Q: The target is a restriction endonuclease from Burkholderiaceae, possibly just one domain of it. Its sequence is: MPTATDAGKPEINSWTLDALKLLEWKRFELLCVRYYEAMGFTVKTVPHGPDGGIDATLYKAGIATPVAVVQCKAWNRPVKVEQVRALAGVMHEHKLRRGVFWSRSGYLGRPVRDFAERVGILLLDGEDIVERIRALDQYKQEMLLAQAFKGDYRTPTCVACGVKMVERQSKNGPFWGCANYPSCRTTLPRAA

The starting design, an 81-residue minibinder, is: MAFDRFRDENFAEDEFFELVDYVFERYADVIRGDRRFRRRLDRFLDRLLDLFVIRRRPNRRALRRWLREFERFARDLERSQ

Co-folded model of the target and the binder:
């Protein structure tokens, strides 16, 4: 049962693109994992390091080998073909023909889409992701919404420490710094 | 049978995978005892993965066809018990 501090102030009653855009990068990545779990997959993840993203390997009960691989990026910029090529490499390594890319900010142009189609990678942008979530059973849509927006869904999570970051000032304007500074010097830019 | 709720056109996408799980658990002994049934189940799951994992939009006609064929498969399993 959530505490009063966990209830937050969700004014969000359904999945929309605007709602999806409110999530900090870690919440977006967790949403990707929870979505595939809601579809009935077992999900194993490997982080990509400080600049974000996860590789999610999907398993279905009764099948010992993975059935698909998903890469999730919460970047503020459209994904370029280089990132999609990297996913194609992961697919080759796992001997998989099914790959999915999640990019809330979309993809940089027709060449990215043409490459993805050629190699069997499905590209989902923010509107596609909302459409996918809304095609789930209503109960699962509500569960994903509650999980995604519980507590502080906006303050970025430090990729190195897992703590909430803090806003700090520099001569170039505000940025996010790790709460464990100076022991952890991880930073994120404040919105471009 | 579980298939009755899927006759309506407004079924959710996650329910297709639940149906596969249901059939696998319900007829586990038959499926494990006959490699031909197991391969048929695997092909149904493979088609379902293609429809949901590598297509941007669900092809509703293909989903309805899949469901009718899967129901027929489940009835074959029932007859083999």
């Amino acid at each position: 049962m959530p505490t009063a501090t966990d209830a937050g102030k969700p004014e969000i009653n359904s999945w929309t693109l605007d709602a999806l855009k409110l999530l900090e990068w870690k919440r977006f990545e967790l949403l990707c994992v929870r979505y595939y779990e809601a579809m009935g997959f077992t999900v194993k993840t490997v982080p990509h390091g400080p600049d974000g993203g996860i590789d999610a390997t999907l398993y279905k009960a009764g099948i010992a080998t993975p059935v698909a691989v998903v890469q999730c990026k919460a970047w503020n910029r459209p994904v370029k073909v280089e990132q999609v090529r990297a996913l194609a490499g992961v697919m080759h390594e796992h001997k998989l023909r099914r790959g999915v890319f999640w990019s809330r900010s979309g993809y940089l142009g027709r060449p990215v889409r043409d490459f993805a189609e050629r190699v069997g990678i499905l590209l989902l942008d923010g509107e596609d992701i909302v459409e996918r979530i809304r095609a789930l059973d209503q109960y699962k849509q509500e569960m994903l919404l509650a999980q995604a927006f519980k507590g502080d869904y906006r303050t970025p999570t430090c990729v190195a420490c897992g703590v909430k970051m803090v806003e700090r000032q520099s001569k170039n304007g505000p940025f996010w710094g790790c709460a464990n500074y100076p022991s952890c010097r991880t930073t994120l830019p404040r919105a471009a | 049978m579980a298939f009755d709720r899927f006759r309506d056109e407004n079924f959710a996408e996650d329910e297709f995978f639940e149906l596969v799980d249901y059939v696998f658990e319900r007829y586990a002994d038959v499926i494990r005892g006959d490699r031909r049934f197991r391969r048929r189940l695997d092909r149904f799951l493979d088609r379902l993965l293609d429809l949901f994992v590598i297509r941007r939009r669900p092809n509703r006609r293909a989903l309805r066809r899949w469901l009718r064929e899967f129901e027929r498969f489940a009835r074959d399993l029932e007859r083999s018990q």

Where do they meet?

A: The binder's second and third helices cover a nonpolar patch around target M39, F41 and V67. Charged target residues ring it: K60, R97, R98, D128, R132, D137 and K140. All structures and binding outcomes here are computational estimates, and none has been measured.

Q: Would the binder bind better or worse with E13V and F17M?

A: Neither; predicted binding is similar. In the binder's second helix, V13 keeps the backbone hydrogen bond to target A135 but leaves M39. M17 still lies against target M39 and F41, though no longer K60. The starting design remains the current lead.

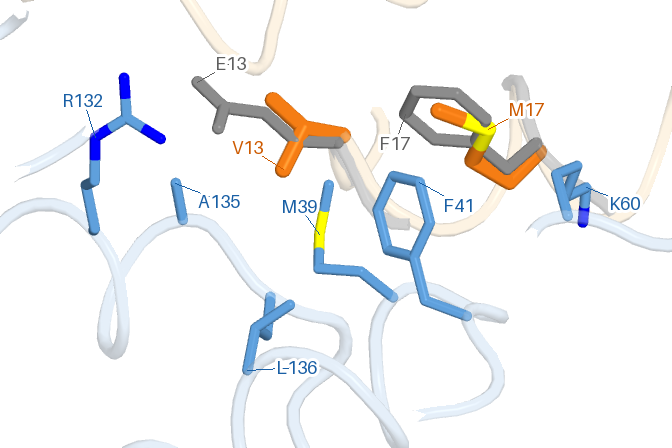
E13V and F17M beside target M39, F41, K60 and A135, with old side chains gray, new ones orange and target residues blue. Throughout, dashed lines are the polar contacts of just the one model drawn; some don't hold up in repeat predictions, and the text doesn't count them.

Q: Do D14Q and V53I bring about stronger binding?

A: Yes, stronger binding is predicted. Binder Q14 gives up a salt bridge with target K140 but gains a further hydrogen bond to D137, an acid that may prefer a neutral amide nearby. In the third helix, the larger I53 reaches target F41, where valine touched R98. Either could help, and both enter the current lead.

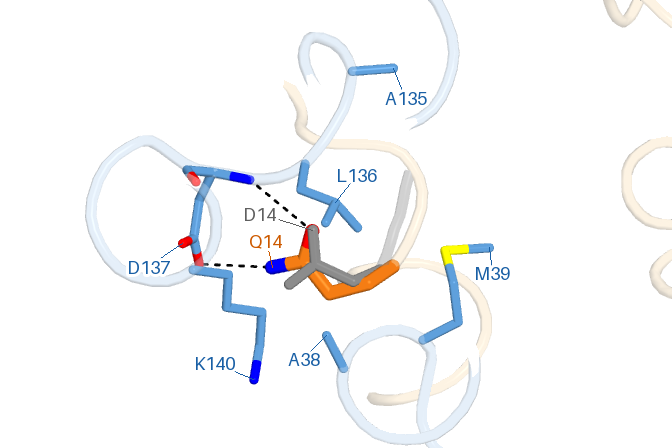
D14Q with target M39, L136, D137 and K140.

Q: Judge the F24L and I54T mutant: does binding drop?

A: No, it climbs in the prediction. Binder F24 rested on target G62, whereas leucine only grazes A61 and G62. T54 lies against target R98 as isoleucine did. A small polar residue may suit that charged neighbor, but the contacts don't explain the gain. Both substitutions carry forward.

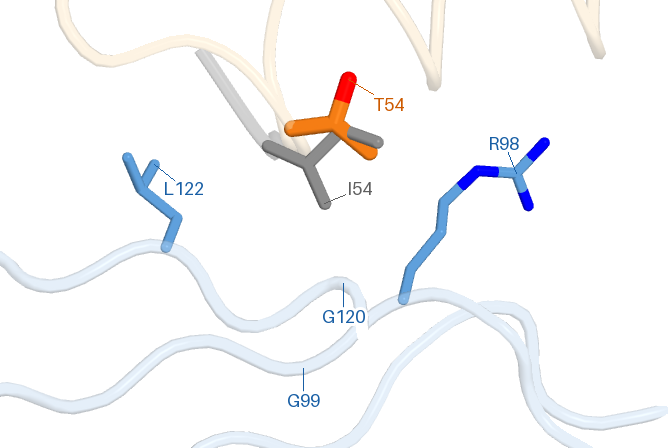
I54T with target R98, G99, G120 and L122.

Q: Hypothetically, would F17L and T54L make binding worse or better?

A: Worse, as modelled, so neither is kept. Binder L17 still meets target M39, F41 and K60, and L54 still meets R98. With the partners unchanged, the cause is unclear. Leucine may fit less well than the flat ring at 17, or be too greasy at 54.

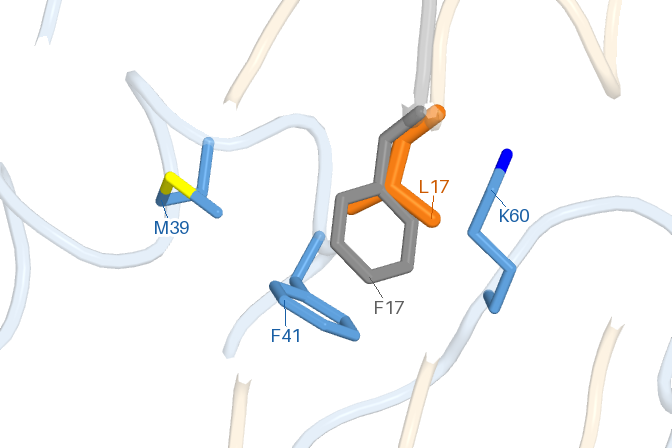
F17L with target M39, F41 and K60.

Q: Are A12L, E13D and Q14S likely to harm binding?

A: Yes, they are likely harmful, and the current lead stands. Binder L12 loses target L136, and D13 loses the backbone hydrogen bond to A135. The short S14 touches only target K140, giving up M39 and the hydrogen bonds to D137. This stretch seems to loosen, though no single substitution can be blamed.

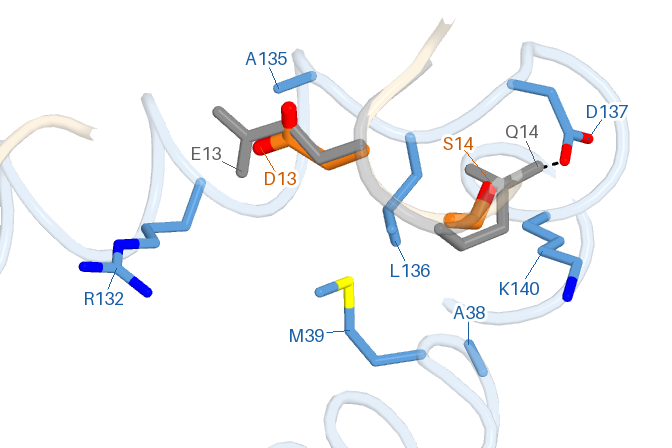
Q14S and E13D with target M39, A135, L136, D137 and K140.

Q: Would binding be better or worse after E18L, D46A and I53V?

A: Worse, going by the prediction. Binder A46 cannot form aspartate's salt bridges with target R97 and R98, and V53 keeps F41 but loses R98. Position 18, which only brushed target K140, now has no lasting contact. A weaker hold on the arginines is a plausible cause, and the mutant is dropped.

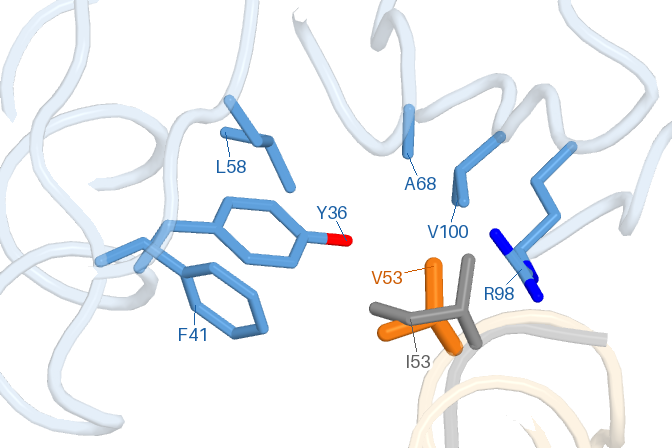
I53V with target F41, L58, A68, R98 and V100.

Q: Do E13L and R56N strengthen binding beyond the current lead?

A: No, predicted binding weakens sharply. Binder L13 shifts from target A135 toward F41, losing its backbone hydrogen bond, while neighboring A12 leaves L136 and D137. In the loop after the third helix, N56 hydrogen-bonds to target D128 but lacks arginine's salt bridge there and its bonds to L123 and R132. Both regions seem to slip, and neither substitution stays.

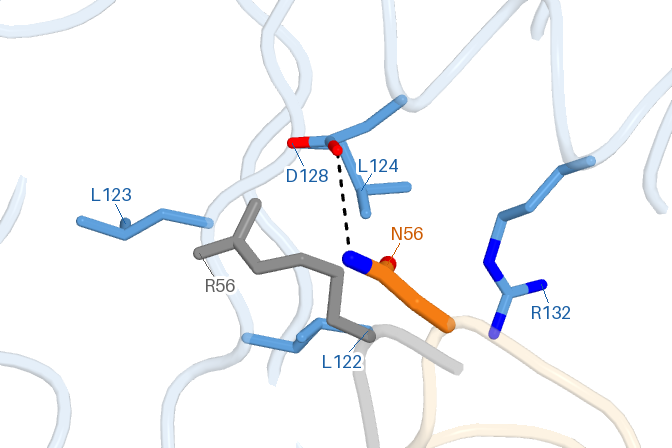
R56N with target L122, L123, D128 and R132.

Q: Judge L24V with L49Y: does binding drop?

A: No, computed binding holds steady. Binder V24 gives up only a glancing contact. Y49 covers target F41, V67 and R98 as leucine did, although binder L45 loses K60 and I63. There appears to be room for a ring at 49, without clear benefit, so the current lead is unchanged.

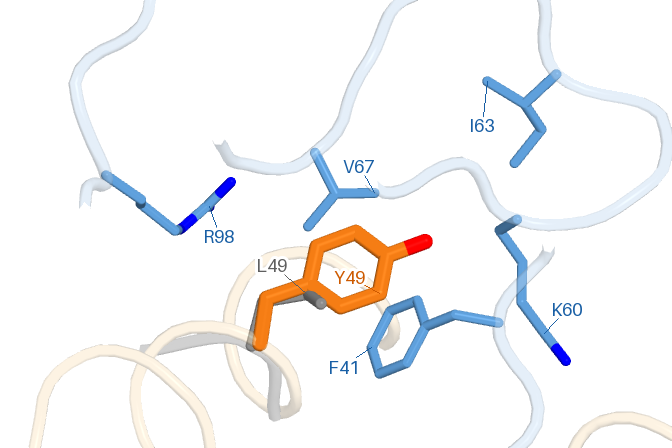
L49Y with target F41, K60, I63, V67 and R98.

Q: Hypothetically, would F17Y, D46E and D50F make binding worse or better?

A: Far worse in the prediction, and all are discarded. No reliable bound arrangement emerges, so new contacts can't be read. Binder F17 lay on target M39, F41 and K60, while D46 and D50 paired with R97 and R98. A hydroxyl on the nonpolar patch or a bulky ring replacing an acid could be costly, but these are guesses.

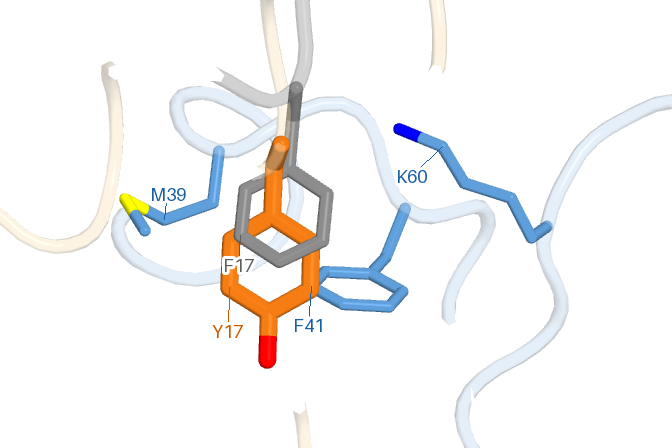
F17Y with target M39, F41 and K60.

Q: Are E13Q and D46Y likely to be harmful?

A: Yes, predicted binding falls, and the current lead stays. Binder Q13 keeps glutamate's contacts and adds a hydrogen bond to target Y35. Y46 abandons target R97 and R98 for I63. The lost salt bridges are the likelier cause, echoing the mutant containing D46A.

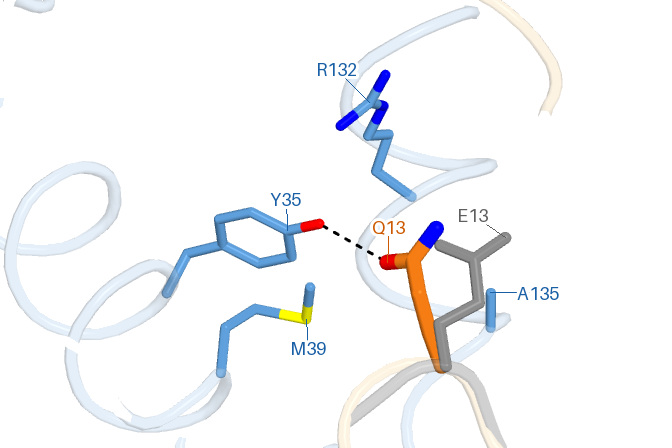
E13Q with target Y35, M39, R132 and A135.

Q: Would the binder bind better or worse with E13D, D50N and R55E?

A: Better, by prediction. Binder D13 holds target M39 and A135, this time with the backbone hydrogen bond intact. N50 trades salt bridges with target R97 and R98 for a hydrogen bond to R98. E55 keeps the backbone bond to target R132, and its negative charge may suit that neighbor. Binder R56 loses its bond to target L123 but gains a salt bridge with D125, and binder P58 settles on R132. The credit can't be divided, and all three join the current lead.

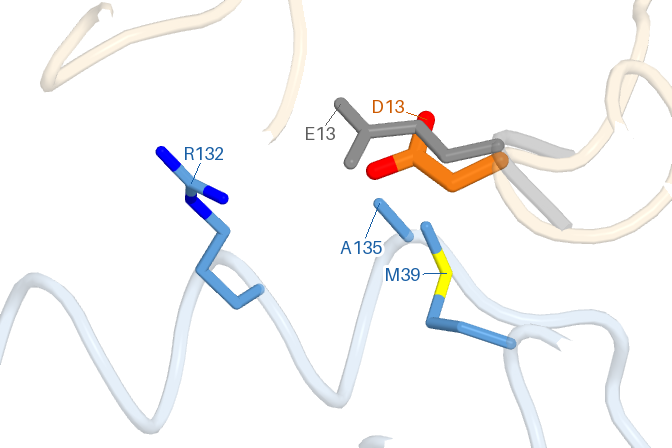
E13D with target M39, R132 and A135.

Q: Do D13T and F17Q bring about stronger binding?

A: No, modelled binding weakens greatly, and both are rejected. Binder T13 loses target A135. Q17 hydrogen-bonds to the backbone of target M39 and touches G40 and K60, but leaves F41. Binder A12 and Q14 shed contacts too. An amide probably replaces the ring poorly on this nonpolar surface, though T13 may share the blame.

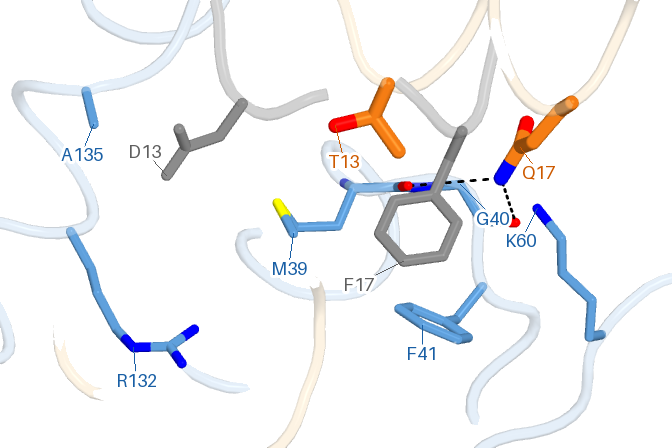
F17Q and D13T with target M39, G40, F41, K60 and A135.

Q: Judge the D46E and R56Q mutant: does binding drop?

A: No, it is expected to hold steady, leaving the current lead in place. Binder E46 keeps the salt bridges with target R97 and R98. Q56 loses those with target D125 and D128, but hydrogen-bonds to D128 and the L123 backbone, touches L122 and retains the backbone bond to R132. It also removes a positive charge near target R113, so gains and losses may cancel.

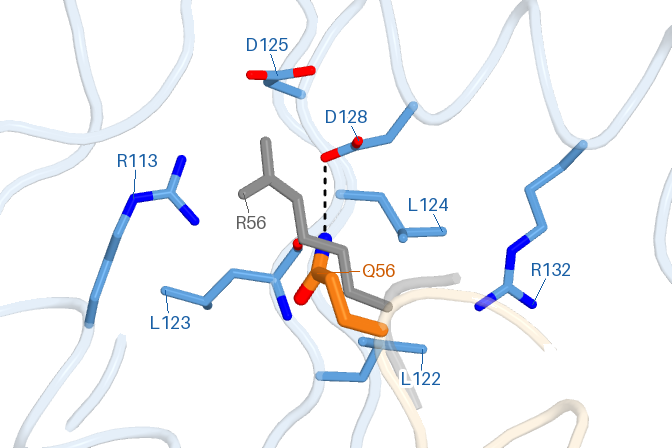
R56Q with target R113, L122, L123, D125, D128 and R132.

Q: Hypothetically, would E18R and F52Y make binding worse or better?

A: Much worse, as computed, so neither is adopted. Binder R18 makes no lasting contact, where glutamate skimmed target K140. Y52 stays on target M39 but loses the backbone hydrogen bond to R132, while binder R56 loses D125 and P58 leaves R132. The hydroxyl may displace the following loop, though a new positive charge near target K140 could also hurt.

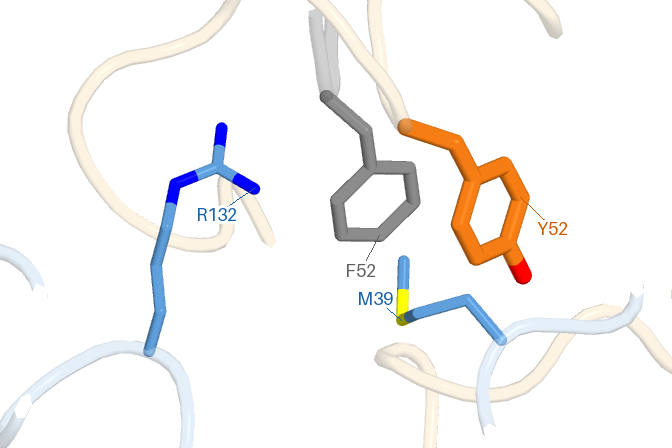
F52Y with target M39 and R132.

Q: Are R56F and P58Y likely to harm binding?

A: Yes, harm is predicted, and both are left out. Binder F56 touches only target L122, giving up the salt bridges with D125 and D128 and the backbone bond to R132. Y58 loses proline's contact with target R132. Unlike glutamine, phenylalanine offers no substitute hydrogen bonds, and removing proline may loosen the loop.

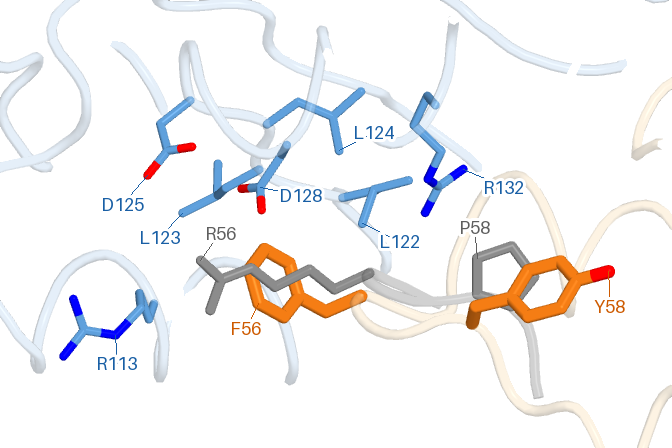
R56F and P58Y with target R113, L122, D125, D128 and R132.

Q: Which design is best overall?

A: The one carrying E13D, D14Q, F24L, D50N, V53I, I54T and R55E. It is predicted to bind far better than the starting design, with a confidently modelled interface. Its sequence is: MAFDRFRDENFADQEFFELVDYVLERYADVIRGDRRFRRRLDRFLDRLLNLFITERRPNRRALRRWLREFERFARDLERSQ

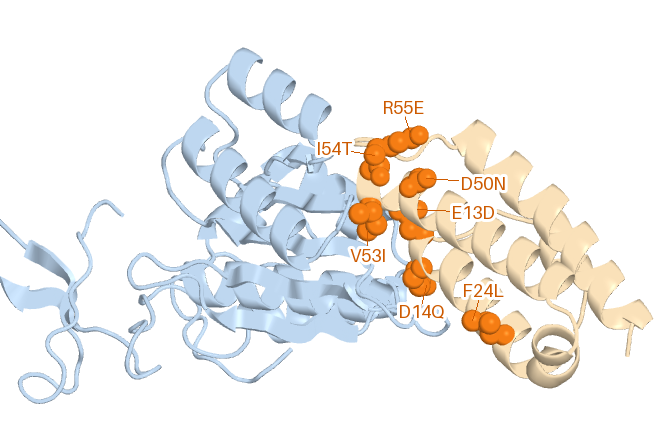
The whole final complex, with the target pale blue, the binder pale orange and side chains that differ from the start as orange spheres.

Q: What does this target want from a binder?

A: The predictions favor a nonpolar center, with binder F17, L49, F52 and I53 covering target M39, F41 and V67. Methionine at 17 and tyrosine at 49 appear tolerable.

Around it, they favor matched polar groups. Binder 46 wants an acid facing target R97 and R98, while neutral asparagine serves at 50. Glutamine suits binder 14 beside target D137, and arginine or glutamine suits 56 beside D128. Binder D21 pairs with target K60. Backbone hydrogen bonds from binder 13 to target A135, and from 52, 55 and 56 to R132, appear worth preserving.

They disfavor removing the acid at binder 46, adding polar groups at 17 or 52, shortening 14 to serine, and placing aromatic rings at 50, 56 or 58. Because these substitutions all came in combinations, each individual preference is an inference.